User: What surface does this minibinder cover on its target, a LysR family transcriptional regulator from Promicromonospora?

Target: MASIDAGGEVVLQIEPIVTVIVIAREKSFKGAAAVLRRSPAAVSRHVEHVETELGQILFKRNHGAPGVRLTPWGTQFVFWARAFLTVLRMIYRRAGRAEPTLELLHDQTRMDVWGAQELILSARNKDQERAAKAPRLHATACPL

Starting binder: NKKISSKEARDYLKLFFKLMMSQPEDEKGRKTQEKAAEKAWKEVEKKFGKDKKEFSFEEAVQILQILFAYFQREWNKVAKKKDDD

The predicted pose of the binder on its target:
């Protein structure tokens, strides 16, 4: 799997992040391994990697039912990761560099991509309106 | 041609911010996101400057990684403090 930091230090690698999202969707490590075409051991190592970097546990077993569920932190992380990977995929495609793992995630999360596309169109329209003023690069309540 | 214009890069980053800012429904969550975004953007300006007109593919990816990392760091602090209470 391609690294998202080809020229410098890496905060987190793409494939472990994708693995977490797929587990959250499948509600199963085994199901995620099948979707990702990776061994269960590789899937477990990806989760351990992310949990170590974050210092937080992402998954817990369902009480009285099979499978796994996100912890509260896991739920928040998946939100961030989906936003990150959605935008990352758009940058890859704009650069003509489709990345297979991001494309697999896209196919699994079609609803999220549709919503992101709508938000992109909205952002571009507002950016044209803001171009008559100084660009906003600060991440305040009024974004860029 | 692998260059991404400054306008295109800003559009992608604006989308990321909108997605991140739309998630928290309470004031504590919104303040955490705002703090993370402010810290992240200061780091981006330090690394790339304020006057850059174009971004390479690699630079656009690096900016997105910086933003993501700071959101994680600020929220991890909140989760850790909540456990202490």
């Amino acid at each position: 799997m391609a690294s998202i930091d080809a020229g410098g230090e890496v905060v987190l690698q793409i494939e472990p992040i994708v693995t977490v999202i797929v587990i959250a969707r499948e509600k199963s490590f085994k199901g995620a391994a099948a979707v990702l075409r990776r061994s269960p051991a590789a899937v477990s190592r990806h989760v351990e990697h992310v949990e170590t970097e974050l210092g937080q546990i992402l998954f817990k077993r369902n009480h009285g039912a099979p499978g796994v569920r996100l912890t509260p932190w896991g739920t928040q992380f998946v939100f961030w990761a989906r936003a990150f990977l959605t935008v990352l995929r758009m940058i890859y495609r704009r650069a003509g560099r489709a990345e297979p793992t991001l494309e697999l995630l896209h196919d699994q999360t079609r609803m999220d991509v549709w919503g992101a596309q709508e938000l992109i169109l909205s952002a571009r329209n507002k950016d044209q309106e803001r171009a008559a003023k100084a660009p906003r690069l600060h991440a305040t309540a009024c974004p860029l | 041609n692998k260059k991404i214009s400054s306008k295109e890069a800003r559009d992608y980053l604006k989308l990321f911010f909108k997605l991140m800012m739309s998630q928290p429904e309470d004031e504590k969550g919104r303040k955490t996101q705002e703090k993370a975004a402010e810290k992240a953007w200061k780091e981006v300006e330090k690394k790339f400057g304020k006057d850059k007109k174009e971004f390479s593919f690699e630079e656009a990816v690096q900016i997105l990684q910086i933003l993501f990392a700071y959101f994680q760091r600020e929220w991890n602090k909140v989760a850790k403090k909540k456990d202490d209470d």

Expert: Binder helices 1 and 3 cover a largely hydrophobic, helical stretch of the target from Trp73 to Ala95, with the target's Arg94, Arg97 and Arg124 at the edges. All structures and binding outcomes here are computed predictions, not measurements.

User: Is Glu58 to Trp deleterious to binding?

Expert: No, it is predicted to be neutral. Glu58, in helix 3, forms a salt bridge with the target's Arg97, which tryptophan only grazes. That charge pair appears dispensable, and the starting design remains the parent.

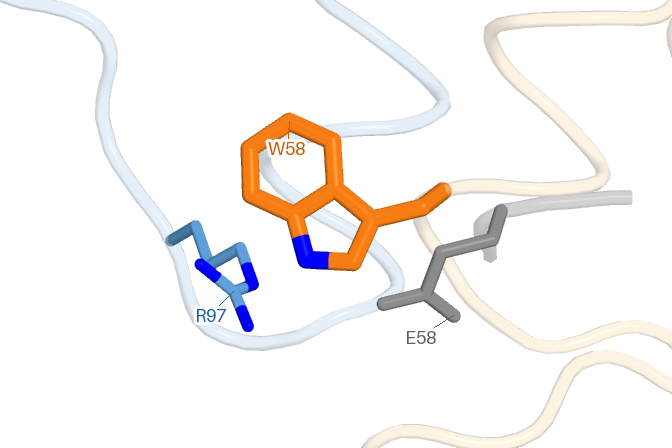
Glu58 to Trp beside Arg97, with the old side chain gray, the new one orange and target residues blue. Each close-up shows one of several predicted models, with close polar atoms joined by dashes; a bond that most other predictions lack is treated as absent in the text.

User: Is the Asp11 to Asn mutant stronger or weaker than the parent?

Expert: Neither, it is modelled as about on par. Removing this helix 1 charge trades a salt bridge with the target's Arg124 for packing against neighboring Ala123.

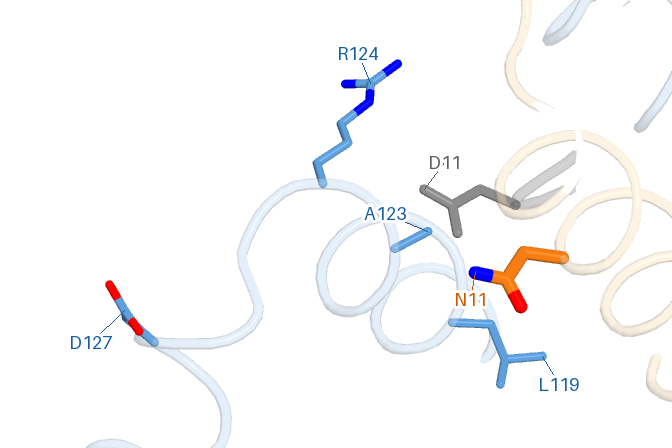
Asp11 to Asn, with the target's Leu119, Ala123, Arg124 and Asp127.

User: Is the Ala37 to Asp mutant a stronger binder?

Expert: No, the prediction is equivalent. Neither side chain at this helix 2 position keeps contact with the target, so the added charge has no partner there.

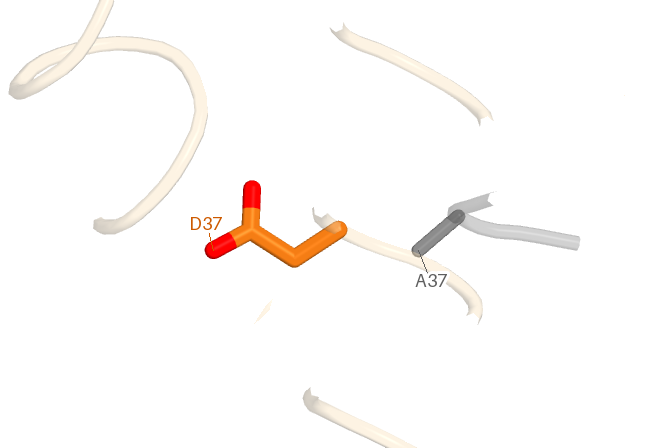
Ala37 to Asp, with no target residue near enough to draw.

User: Suppose Lys2 to Tyr and Ala37 to Ser were present. Would binding be poorer?

Expert: No, it is expected to be about as good. In the N-terminal loop, Lys2 sits near the target's like-charged Arg97, whereas tyrosine hydrogen-bonds to Arg94 and packs against it and Ala95. Ser37 makes no steady contact. Losses elsewhere, including the packing of binder Tyr12 on Arg94, may offset the gains.

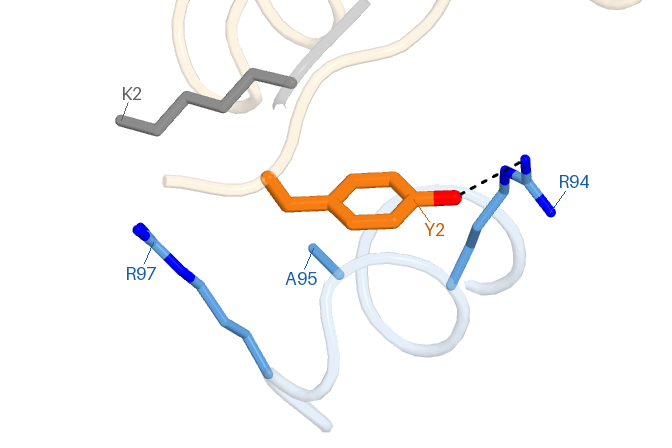
Lys2 to Tyr, with the target's Arg94, Ala95 and Arg97.

User: Would I regret ordering Gln62 to Tyr with Leu64 to Tyr?

Expert: Not really; predicted binding is unchanged. In helix 3, Tyr62 reaches the target's Glu9, where glutamine had no steady contact. Tyr64 keeps leucine's contacts with the target's Phe84 and Val87 but exchanges Leu88 for Ile91, so this greasy patch seems to accommodate a ring.

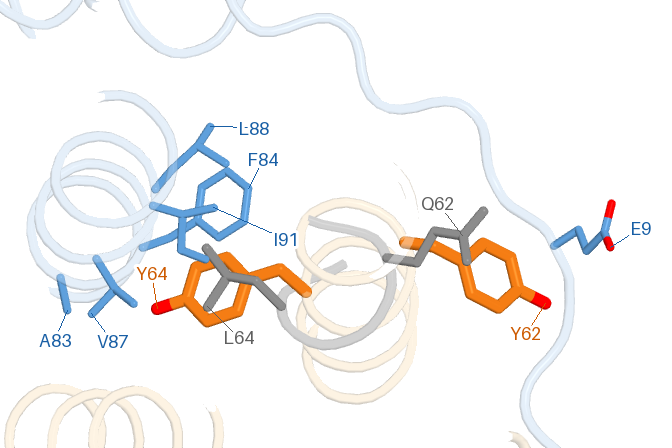
Leu64 to Tyr and Gln62 to Tyr, with the target's Glu9, Phe84, Val87, Leu88 and Ile91.

User: Is Leu15 to Gly with Glu58 to Asp deleterious?

Expert: Yes, it is predicted to be. Leu15, in helix 1, packs against the target's Val87, Met90 and Ile120; glycine loses all of this and also favors helices less. The shorter Asp58 hardly reaches the target's Arg97. Since Trp58 loses that salt bridge harmlessly, glycine is the likelier cause, though it is not tested alone.

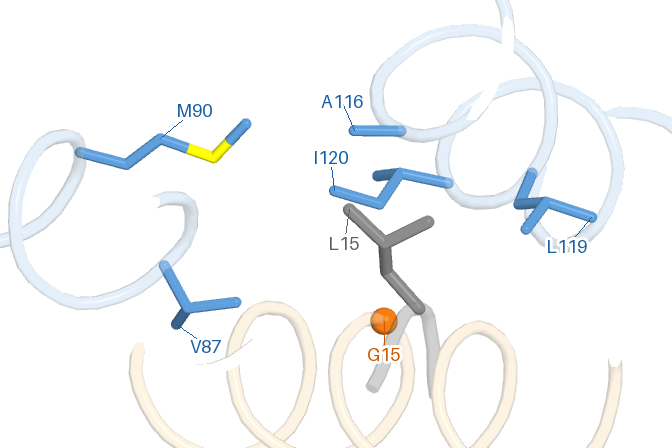
Leu15 to Gly, with the target's Val87, Met90 and Ile120.

User: Is the mutant with Ile4 to Leu and Glu45 to Asp stronger or weaker?

Expert: Neither, by prediction. The binder's loop residue Ile4 only brushes the target's Ile91 and Arg94, and leucine settles against Arg94, a modest change between similar side chains. Position 45, in helix 2, has no lasting target contact either way.

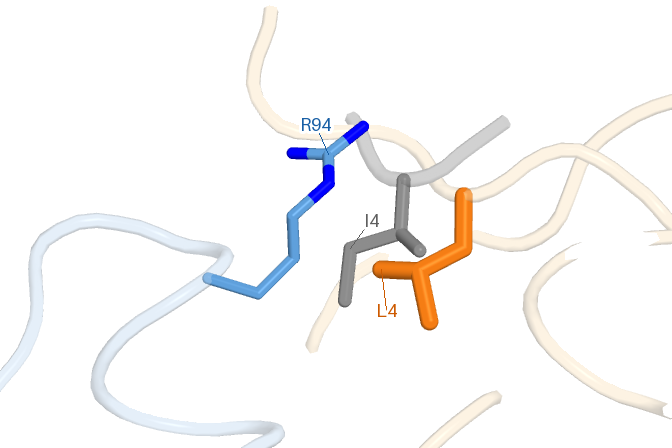
Ile4 to Leu beside the target's Arg94.

User: Does Lys50 to Arg make a stronger binder?

Expert: No, it is computed to be equivalent. This loop position keeps its positive charge, and neither residue engages the target steadily.

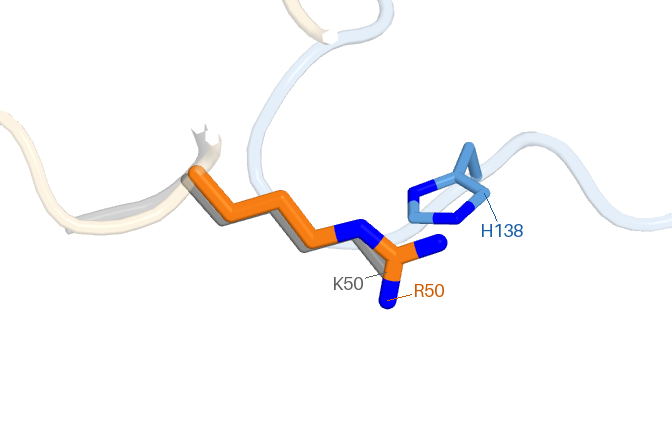
Lys50 to Arg, with the target's His138.

User: Suppose Gln23 to Met were present. Would binding suffer?

Expert: No, predicted binding is about as good. Gln23, in the loop after helix 1, hydrogen-bonds to the target's Gln76 and rests on its Phe79. Methionine packs against both, so nonpolar contact may substitute for the hydrogen bond.

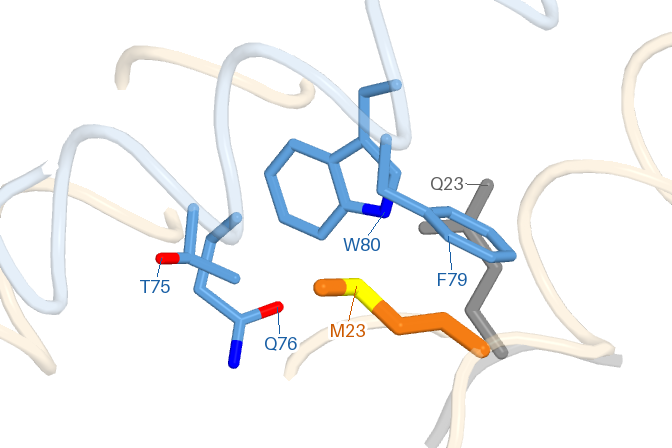
Gln23 to Met, with the target's Thr75, Gln76, Phe79 and Trp80.

User: Would I regret ordering Asp11 to Tyr with Ala37 to Lys?

Expert: Not really; modelled binding is unchanged. Tyrosine gives up the salt bridge and only skims the target's Ile120 and Arg124, while Lys37 finds no steady partner. As with Asn11, the bridge looks optional.

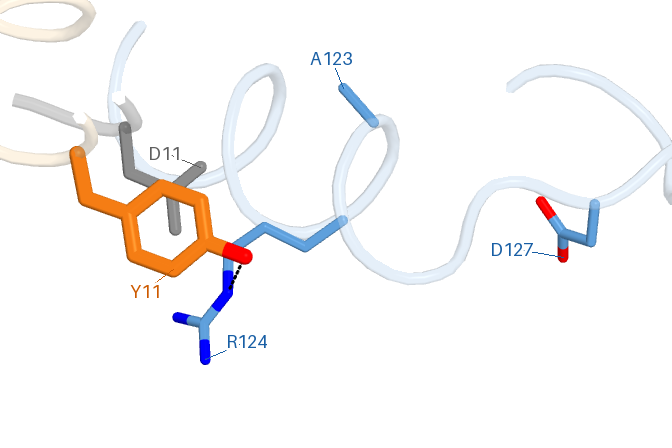
Asp11 to Tyr, with the target's Ala123, Arg124 and Asp127.

User: Is Glu45 to Asp deleterious on its own?

Expert: No, the prediction is neutral. The substitution shortens an acidic side chain that has no steady hold on the target, and it gains none.

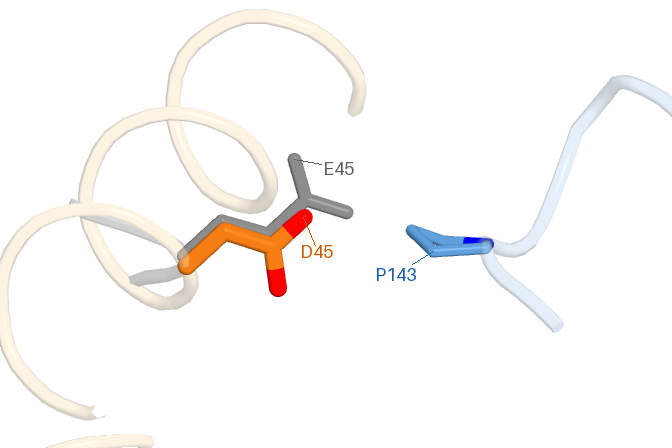
Glu45 to Asp, with the target's Pro143.

User: Is the Ala79 to Leu mutant stronger or weaker?

Expert: Neither, it is expected to match the parent. Both residues, late in helix 3, lean on the target's Trp73, and the extra bulk finds no additional partner.

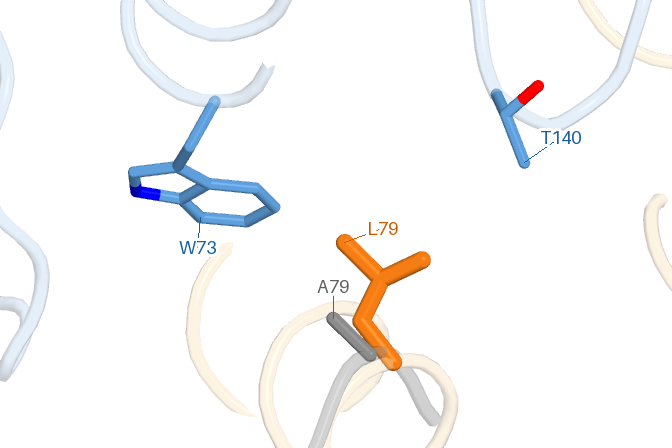
Ala79 to Leu, with the target's Trp73 and Thr140.

User: Is the Phe57 to Leu mutant a stronger binder?

Expert: Yes, it is predicted to be stronger and becomes the parent. Both helix 3 side chains pack against the target's Ile91, Tyr92, Ala95 and Arg97, so those contacts alone don't explain it. The pose shifts, however, and binder Lys2 leaves Arg97 and forms a backbone-to-backbone hydrogen bond with Ala95. The smaller leucine may let this end seat better.

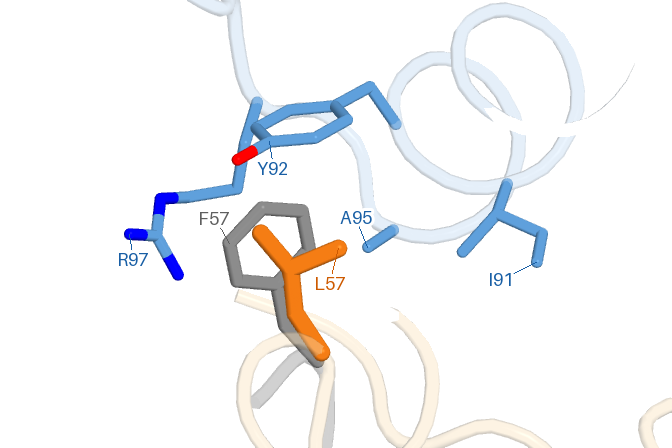
Phe57 to Leu, with the target's Ile91, Tyr92, Ala95 and Arg97.

User: Suppose Leu19 to Met were added. Would the binder be poorer?

Expert: Yes, poorer in the prediction, so Leu19 stays. In helix 1, methionine keeps leucine's contact with the target's Ala83 and adds Leu119. But the pose moves, and binder Glu8 and Tyr12 lose packing on the target's Arg94 and Val87, respectively. Other contacts form, so the cause is unclear; methionine's greater flexibility may be a cost.

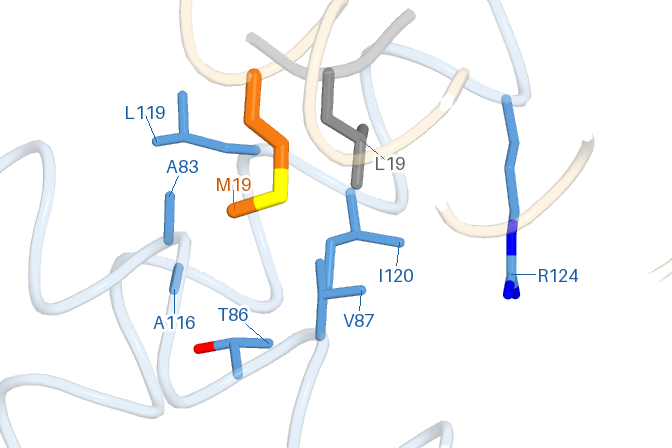
Leu19 to Met, with the target's Ala83, Thr86, Val87, Leu119 and Ile120.

User: Would I regret ordering Gly29 to Gln with Glu38 to Lys?

Expert: No, predicted binding improves, and this mutant becomes the parent. Neither original helix 2 residue holds the target. Gln29 now packs on the target's Trp80, as does binder Phe71 in the shifted pose, while Lys38 has no steady contact. Covering that ring may help, as may replacing a helical glycine or reversing the charge, but the substitutions are not tested separately.

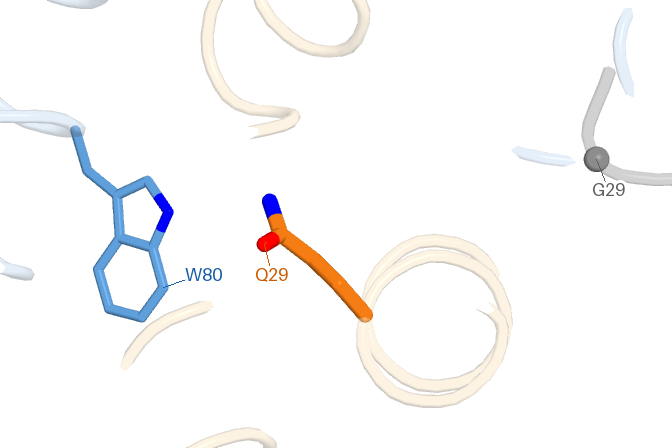
Gly29 to Gln beside the target's Trp80.

User: Is Lys2 to Arg with Ile63 to Leu deleterious?

Expert: No, it is modelled as neutral, so the parent stays. Arg2 keeps lysine's contacts with the target's Ala95 and hydrogen-bonds to the backbone of Arg94, but also sits near that residue's positive charge, perhaps cancelling the benefit. Position 63, in helix 3, makes no steady target contact in either form.

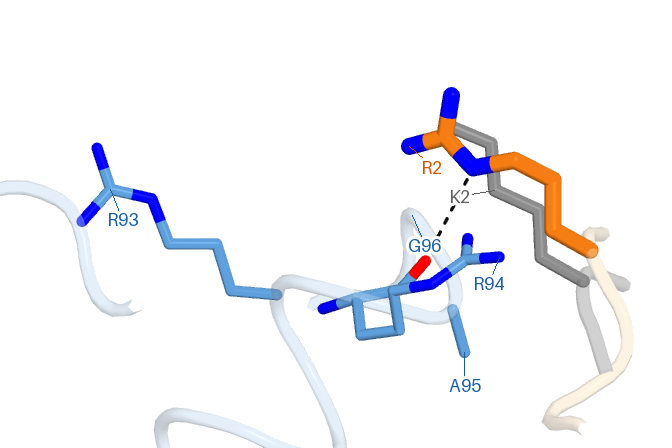
Lys2 to Arg, with the target's Arg93, Arg94, Ala95 and Gly96.

User: Which design is best overall?

Expert: The one carrying Phe57 to Leu, Gly29 to Gln and Glu38 to Lys. It is predicted to bind far better than the start, with a confidently modelled interface.

Final binder: NKKISSKEARDYLKLFFKLMMSQPEDEKQRKTQEKAAKKAWKEVEKKFGKDKKEFSLEEAVQILQILFAYFQREWNKVAKKKDDD

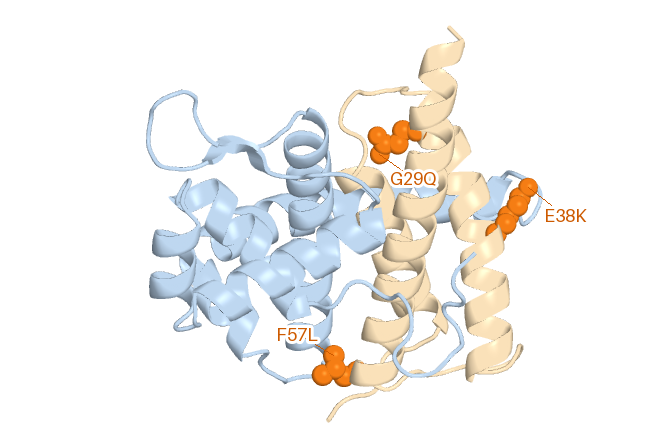
The final complex, with the target pale blue, the binder pale orange and the substituted side chains as orange spheres.

User: What does this target want from a binder?

Expert: The predictions favor broad hydrophobic coverage. From binder helix 1, Tyr12, Leu15, Phe16 and Leu19 cover the target between Ala83 and Arg94. From helix 3, Leu57, Val61 and Leu64 cover Phe84 to Arg97, while aromatic Phe68, Phe71 and Trp75 gather around the target's Trp80. Several of these are never varied, so their importance is inferred from contacts.

Leucine is favored over phenylalanine at binder position 57 and over methionine at 19, and Gln29 is favored together with Lys38. Avoid glycine at 15, at least alongside Asp58. The salt bridges from binder positions 11 and 58 each appear expendable, and the substitutions tried at 37, 45, 50 and 63 bring no predicted gain.